The target is the protein component of bacterial ribonuclease P, the enzyme that trims the 5′ leader from precursor transfer RNAs. Its binding site consists of an exposed β-strand flanked by arginine-rich helices and loops.

Target sequence: MPRRARLGRGTELTACWEEGRKLRTPSLDLAWRANQAGHPRLGIVVPRFQQTAVARNRLRRRLREVLRRGPLHTLPPVDLVVRAKRTAYAASFAVLRAELTEATARIA

Starting minibinder, 68 residues: QEVEFKVPGREDADYYAAIDGDYIIFTAVRKNPNNPDDVYEFVQFFPGPIDEEHFKSSLEEFLAFVNN

This is the structural model for those sequences.
Amino acid sequence: MPRRARLGRGTELTACWEEGRKLRTPSLDLAWRANQAGHPRLGIVVPRFQQTAVARNRLRRRLREVLRRGPLHTLPPVDLVVRAKRTAYAASFAVLRAELTEATARIA
Amino acid sequence: QEVEFKVPGREDADYYAAIDGDYIIFTAVRKNPNNPDDVYEFVQFFPGPIDEEHFKSSLEEFLAFVNN
């Protein structure tokens, strides 16, 4: 019956975690599933982990920038959700880029 | 540069729009209902063209994505 009955915000995000494929990296959890939109749709989840709002916003922007520079152009039409682990706050931009580049290459 | 906007009936989130090169970018930021110290951010990129028709259709698709 309709998945829309699983009410609440982020239903497509929940569907990726419940029904999608998953991959873990040292800094990130990823989940994805094919979509019918014809292009990638990206979600980013940055839990607070007792970090400041400044640190969280910085990590969010870094993840967004990594995805924009590479995977956005090469991913097939999937819904992809990237969730930061606690360790992501300490990761360098180069580390996040390497992890996301490797992980998203496996989605093809 | 992000511009905040409101969506009637969707006051549980903050919404932002930006143009970055050939992309329209929408962001929705909402609190985790099970842990109000956590914030979820949904971001979707829409490749050009940059015009009103594409902006409106992209926004409609984005809102369907985040609010399904």
């Amino acid at each position: 019956m309709p998945r829309r009955a699983r009410l609440g915000r982020g239903t497509e995000l929940t569907a990726c975690w419940e029904e999608g494929r998953k991959l873990r990296t040292p800094s990130l959890d990823l989940a994805w599933r094919a979509n019918q939109a014809g292009h990638p749709r990206l979600g980013i989840v940055v839990p607070r982990f007792q970090q400041t709002a400044v640190a969280r916003n910085r990590l969010r922007r870094r993840l967004r920038e990594v995805l924009r520079r590479g995977p956005l152009h090469t991913l097939p039409p999937v819904d992809l959700v990237v969730r930061a682990k606690r360790t992501a706050y300490a990761a360098s931009f180069a580390v996040l880029r390497a992890e996301l580049t490797e992980a998203t290459a496996r989605i093809a | 540069q992000e511009v905040e906007f409101k969506v009637p009936g969707r006051e549980d989130a903050d919404y932002y729009a930006a143009i970055d090169g050939d992309y329209i970018i929408f962001t929705a930021v909402r609190k985790n209902p099970n842990n109000p110290d956590d914030v979820y951010e949904f971001v979707q990129f829409f490749p050009g063209p940059i015009d009103e028709e594409h902006f409106k259709s992209s926004l409609e698709e984005f809102l369907a994505f985040v609010n399904n």

In the starting design, the binder's fourth strand paired with the target's strand through backbone hydrogen bonds, from binder Glu41 and Val43 to target Ile44 and Leu42, respectively. Acidic binder side chains formed salt bridges with the surrounding arginines, and the binder's helix lay against target Glu12, His39 and Arg41. All structures and effects described here were predicted by computation, and none was tested in an experiment.

## Trial 1: Asp38Gly

Asp38Gly left predicted binding about the same, and the starting design remained the running best. The aspartate, in the binder's fourth strand, only grazed target Pro47. The glycine variant could not be placed reliably, so its contacts offered no explanation.

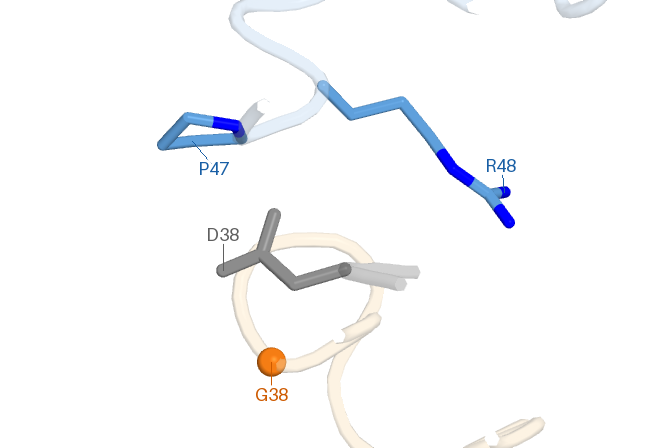
Binder Asp38Gly, with the old side chain in gray, the new residue in orange, and target Pro47 and Arg48 in blue. In every panel, a dashed line is a polar contact in that particular model; only those that persist from model to model count as bonds in the text.

## Trial 2: Arg30Leu

The Arg30Leu variant was predicted to bind about as well as the running best and was not kept. On the third strand, the arginine's faint contacts with target Arg9 and Gly10 gave way to an equally faint one with Leu7. A new backbone hydrogen bond between binder Val66 and target Arg9 brought no evident benefit.

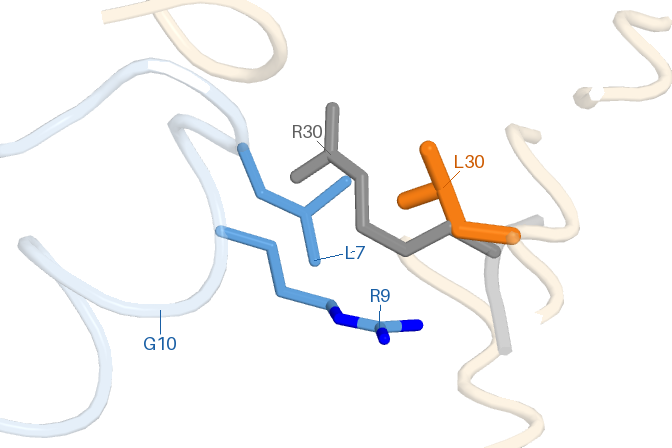
Binder Arg30Leu beside target Leu7, Arg9 and Gly10.

## Trial 3: Arg30Val

Arg30Val gave neither a predicted gain nor a loss and was set aside. Valine rested against target Arg9, which the arginine had only brushed. Together with the leucine result, this suggested that the position tolerated uncharged side chains.

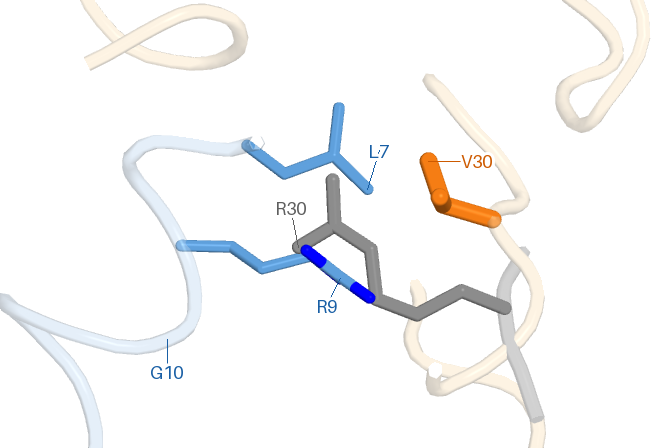
Binder Arg30Val with target Leu7, Arg9 and Gly10.

## Trial 4: Val43Thr and Phe45Leu

Val43Thr and Phe45Leu, both in the fourth strand, together made little difference to predicted binding and were not retained. Thr43 preserved the backbone bond to target Leu42 and packed against that residue instead of Arg64. Leu45 reached target Leu72 and His73, whereas the phenylalanine had covered Leu42, Arg68 and Leu72. The binder shifted and made new contacts, including one between its Val29 and target Arg60, which may have offset those lost.

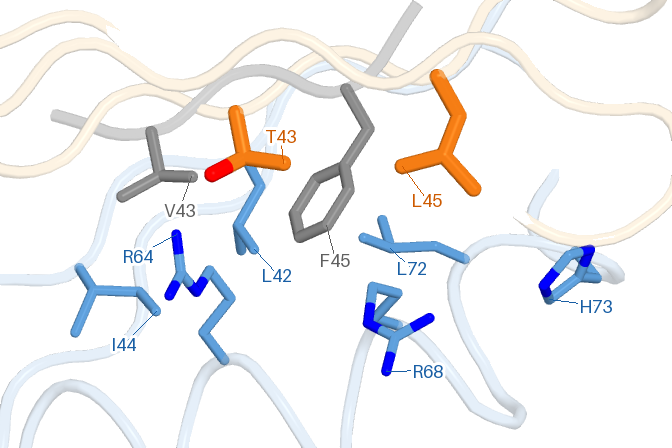
Binder Val43Thr and Phe45Leu among target Leu42, Ile44, Arg64, Arg68, Leu72 and His73.

## Trial 5: Val7Leu

With Val7Leu, predicted binding was essentially unchanged, and the running best stood. Neither side chain made a persistent contact with the target from this binder loop.

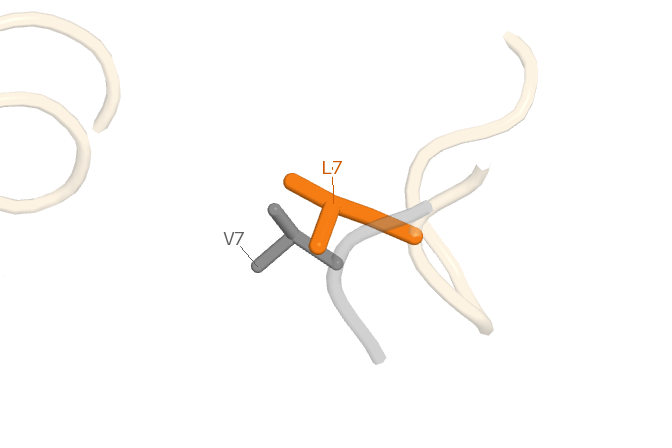
Binder Val7Leu, with no target residue near enough to be drawn.

## Trial 6: Asp37Ser

Asp37Ser yielded a comparable predicted binder and was not adopted. The loop aspartate had packed against target Arg48 and formed a salt bridge with it, while the serine instead hydrogen-bonded through its backbone to target Arg56. The salt bridge therefore appeared dispensable.

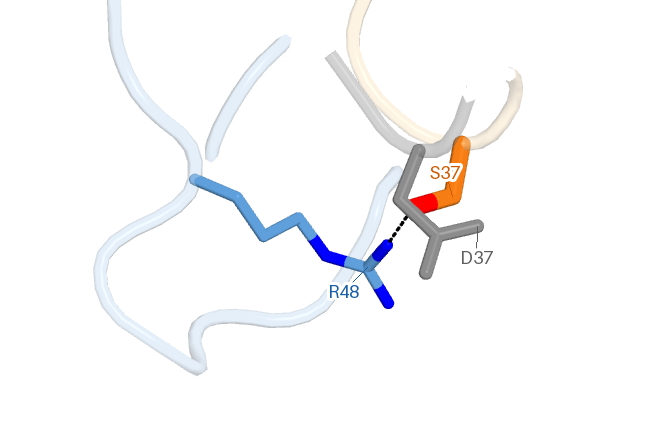
Binder Asp37Ser near target Arg48, with the old binder laid onto the new pose.

## Trial 7: Phe65Trp

Phe65Trp was predicted to stabilize the complex, and the variant became the running best. From the binder's helix, phenylalanine had lain against target Glu12 and Arg41. Tryptophan kept the Arg41 packing and hydrogen-bonded to Glu12, so the gain plausibly came from combining a broad aromatic face with a ring NH donor. Elsewhere, binder Gln44 gained a hydrogen bond to target His39, and binder Asp37 lost its salt bridge to Arg48.

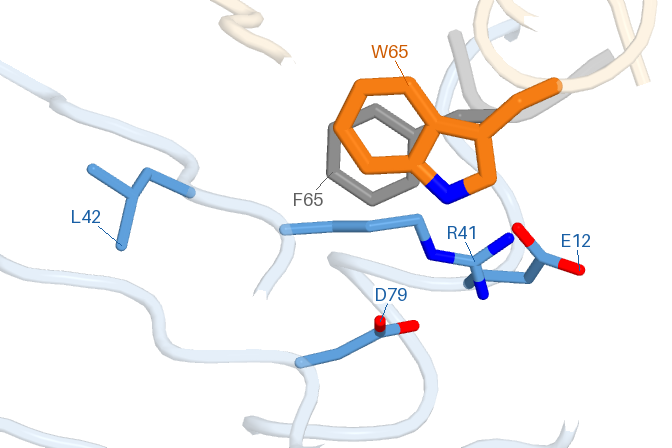
Binder Phe65Trp with target Glu12, Arg41, Leu42 and Asp79.

## Trial 8: Phe42Pro

The Phe42Pro variant was predicted to bind far worse and was discarded. Phe42 had packed against target Gly10 and Leu13 from the middle of the pairing strand, and no dependable arrangement was found for the variant. Proline lacks an amide hydrogen and fits β-strands poorly, so it probably distorted the strand as well as removing the aromatic contact.

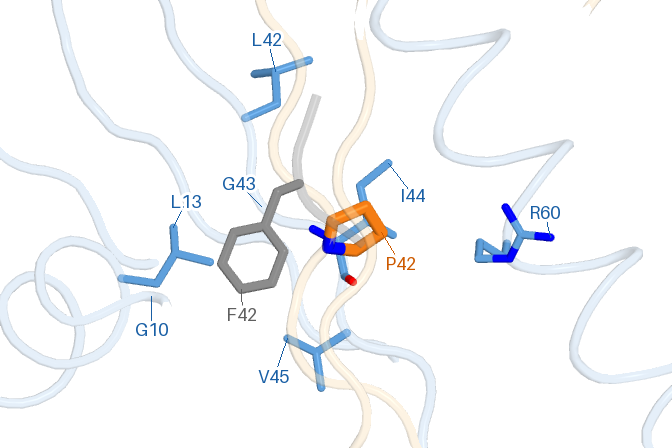
Binder Phe42Pro laid onto the earlier design's pose, with target Gly10, Leu13, Leu42 to Val45, and Arg60.

## Trial 9: Phe45Ala and His54Asp

Combining Phe45Ala with His54Asp produced a predicted loss, and the pair was dropped. Ala45 still touched target Leu72 but lacked the phenylalanine's contact with Leu42. Position 54, in the binder's helix, had no lasting target contact in either form, and binder Asp37 regained its salt bridge to Arg48. The loss could not be assigned to either mutation alone.

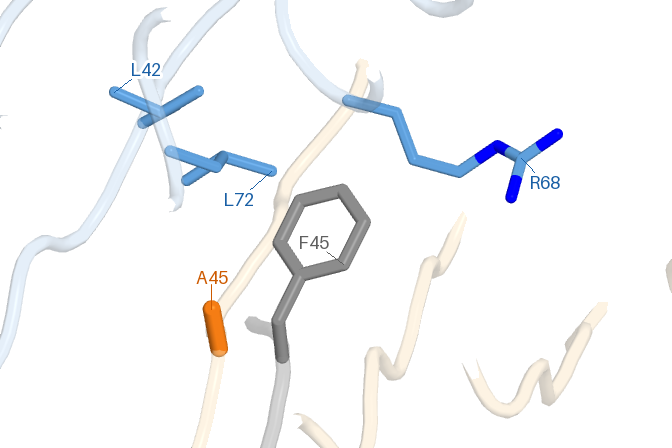
Binder Phe45Ala beside target Leu42, Arg68 and Leu72.

## Trial 10: Glu61Phe

Glu61Phe made a poorer predicted binder and was not kept. The helix glutamate had lightly touched target Ala37 and His39, and the phenylalanine only skimmed His39. Binder Gln44 and Phe46, however, both lost their contacts with His39, suggesting that the rigid ring disturbed its neighbors without supplying useful packing of its own.

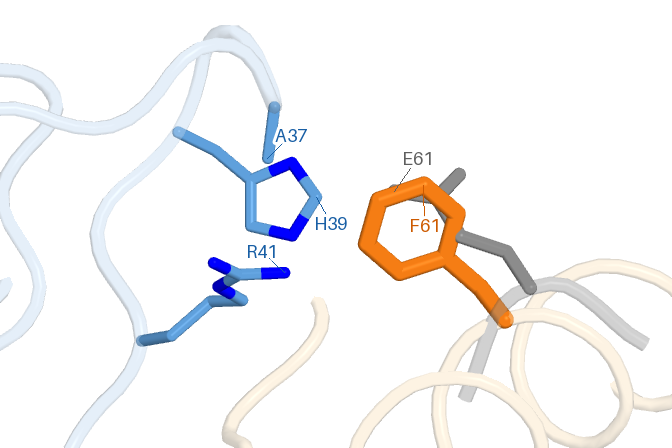
Binder Glu61Phe near target Ala37, His39 and Arg41.

## Trial 11: Trp65Val

Trp65Val was predicted to destabilize the complex, so tryptophan stayed. The hydrogen bond to target Glu12 and the packing against Arg41 were replaced by glancing contacts with Arg9, Gly10 and Arg41. The binder also moved, and its Phe46 left target His39. Valine was presumably too short to cover this patch, and its side chain could donate no hydrogen bond.

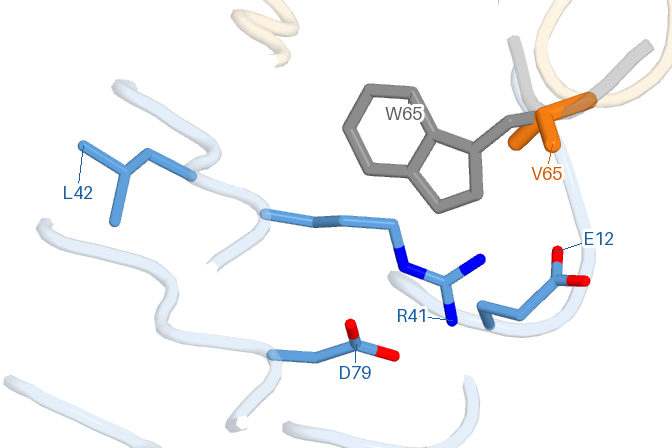
Binder Trp65Val with target Glu12, Arg41, Leu42 and Asp79.

## Trial 12: Asp38Glu and Phe45Ala

The variant carrying Asp38Glu and Phe45Ala was predicted to bind better, and both mutations entered the running best. Glu38, one methylene longer than aspartate, kept the contact with target Pro47 and added packing against Val45 and a salt bridge to Arg83. Ala45 gave up target Leu42, retained Leu72 and formed a backbone hydrogen bond with Pro40. Binder Asp20 and Ile25 also engaged target His73 and Leu72, respectively. The glutamate's reach was a plausible contributor, given the earlier loss with Ala45 in another pairing, but neither mutation was tested alone.

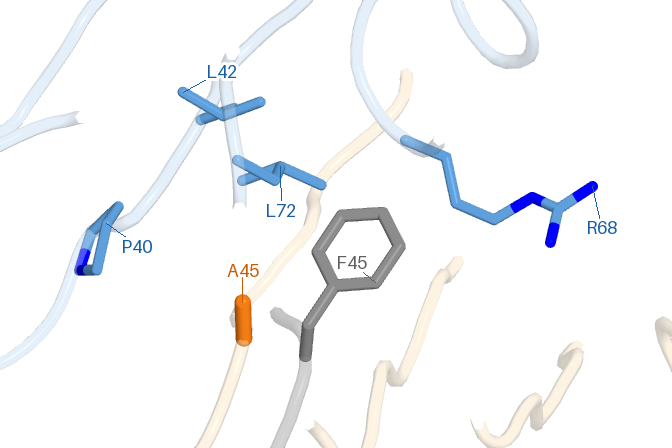
Binder Phe45Ala among target Pro40, Leu42, Arg68 and Leu72.

## Trial 13: Asp37Lys

Asp37Lys led to a predicted loss and was rejected. In the running best, Asp37 again formed a salt bridge with target Arg48. Lysine kept the packing there and the backbone hydrogen bond to target Arg56, but not the charge pairing. Because neutral serine had been tolerated, repulsion from the arginines seemed the likelier cause. Contacts from binder Asp20 to target His73 and from binder Pro33 to target Leu7 also disappeared.

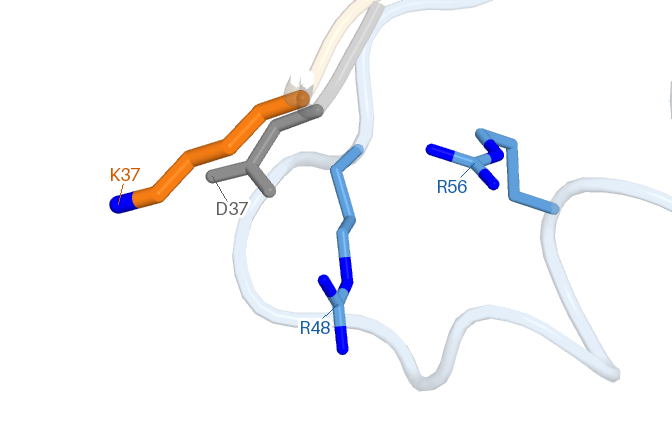
Binder Asp37Lys beside target Arg48 and Arg56.

## Trial 14: Glu41Arg

Glu41Arg gave a far poorer predicted binder, leaving the running best in place. Glu41 had paired its backbone with target Ile44 while forming salt bridges to Arg60 and Arg64. The variant's position on the target was too uncertain to interpret, but reversing the charge probably turned attraction into repulsion at the center of the interface.

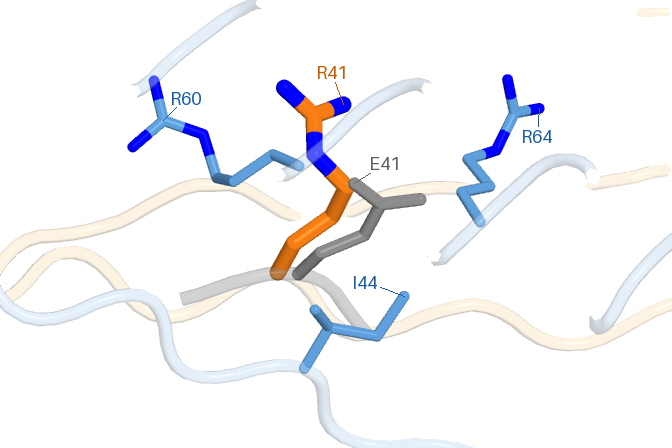
Binder Glu41Arg with target Ile44, Arg60 and Arg64.

## Trial 15: Asn68Gln

Asn68Gln had no appreciable effect on predicted binding and was not carried forward. At the binder's C-terminus, both amides made only marginal contact with the target loop around Arg9. A few contacts lapsed elsewhere, and binder Arg10 approached the like-charged target Arg9, without apparent cost.

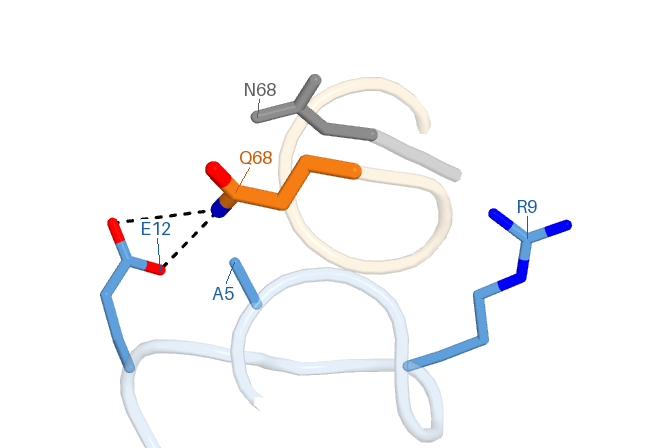
Binder Asn68Gln near target Ala5, Arg9 and Glu12.

## Trial 16: Val43Asp

Val43Asp brought a predicted gain and joined the running best. The aspartate kept the backbone bond to target Leu42, lost the valine's packing there and formed no salt bridge itself. Target Arg68 changed partners, leaving binder Asp20 for a salt bridge with Glu2 and a hydrogen bond with Thr27. Added negative charge may have suited this basic surface, although the residue's own contacts did not explain the result.

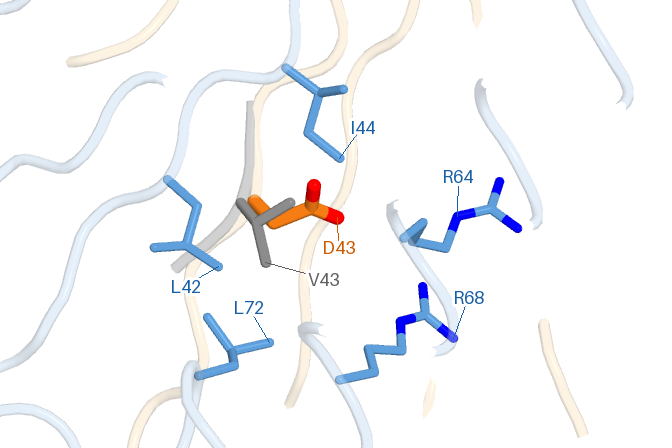
Binder Val43Asp among target Leu42, Ile44, Arg64, Arg68 and Leu72.

## Trial 17: Arg30Ala and Glu61Arg

With Arg30Ala and Glu61Arg together, the design was predicted to bind much as before, and neither was kept. Ala30 packed against target Leu7 in place of a slight contact with Arg9, and Arg61 hydrogen-bonded to the backbone of target Ala37, which the glutamate had scarcely reached. Binder Lys31 came close to target Arg56, a like-charge approach that may have canceled any benefit.

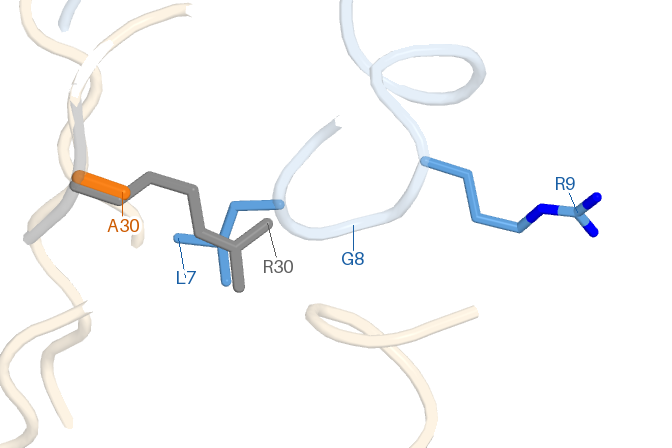
Binder Arg30Ala beside target Leu7, Gly8 and Arg9.

## Trial 18: Tyr40Ile

The Tyr40Ile variant was a better predicted binder and replaced the running best. From the fourth strand, tyrosine had hydrogen-bonded to the backbone of target Arg6 and Leu7 and packed against Leu7, Gly8 and Val45. Isoleucine touched only Leu7, but binder Arg30 now hydrogen-bonded to the backbone of target Leu7 and Arg9, and binder Asn32 settled against Leu7. The smaller side chain may have let these neighbors approach the target loop.

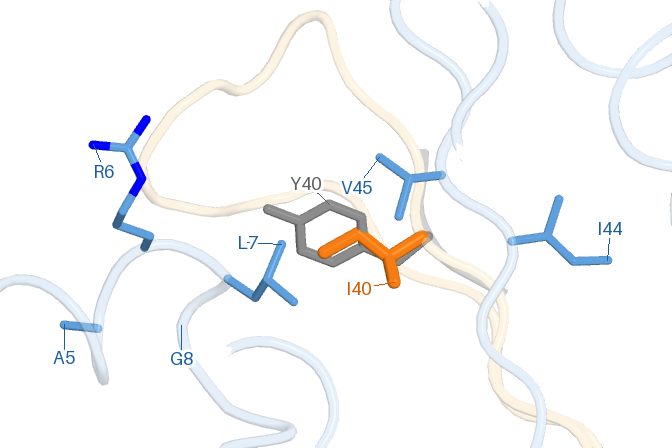
Binder Tyr40Ile with target Ala5 to Gly8, Ile44 and Val45.

## The overall best design

The best design carried Asp38Glu, Tyr40Ile, Val43Asp, Phe45Ala and Phe65Trp. It was predicted to bind far better than the starting design, and its interface was modelled with confidence.

Final sequence: QEVEFKVPGREDADYYAAIDGDYIIFTAVRKNPNNPDEVIEFDQAFPGPIDEEHFKSSLEEFLAWVNN

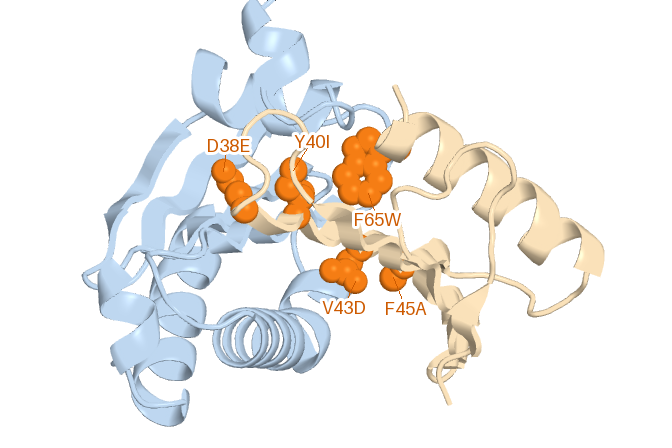
The whole final complex, with the target in pale blue, the binder in pale orange and the side chains that differ from the start as orange spheres.

The predictions favored a binder whose fourth strand paired with the target's, joining the backbones of binder positions 39, 41 and 43 to target Val46, Ile44 and Leu42. At the center, they favored glutamate at position 41, facing target Arg60 and Arg64, and phenylalanine at 42, against target Gly10 and Leu13, although each was compared with only one drastic replacement. Isoleucine was preferred to tyrosine at 40, and aspartate to valine at 43. Glutamate at 38, reaching target Arg83, and alanine at 45, against target Leu72, were supported only as a pair. On the binder's helix, position 65 did best with tryptophan, which covered target Glu12, Leu13 and Arg41.

The predictions argued against positive charge at binder positions 37 and 41, proline in the middle of the pairing strand, phenylalanine at 61 and a small side chain such as valine at 65. Binder positions 7, 30 and 68 tolerated the substitutions tried but offered no predicted gain.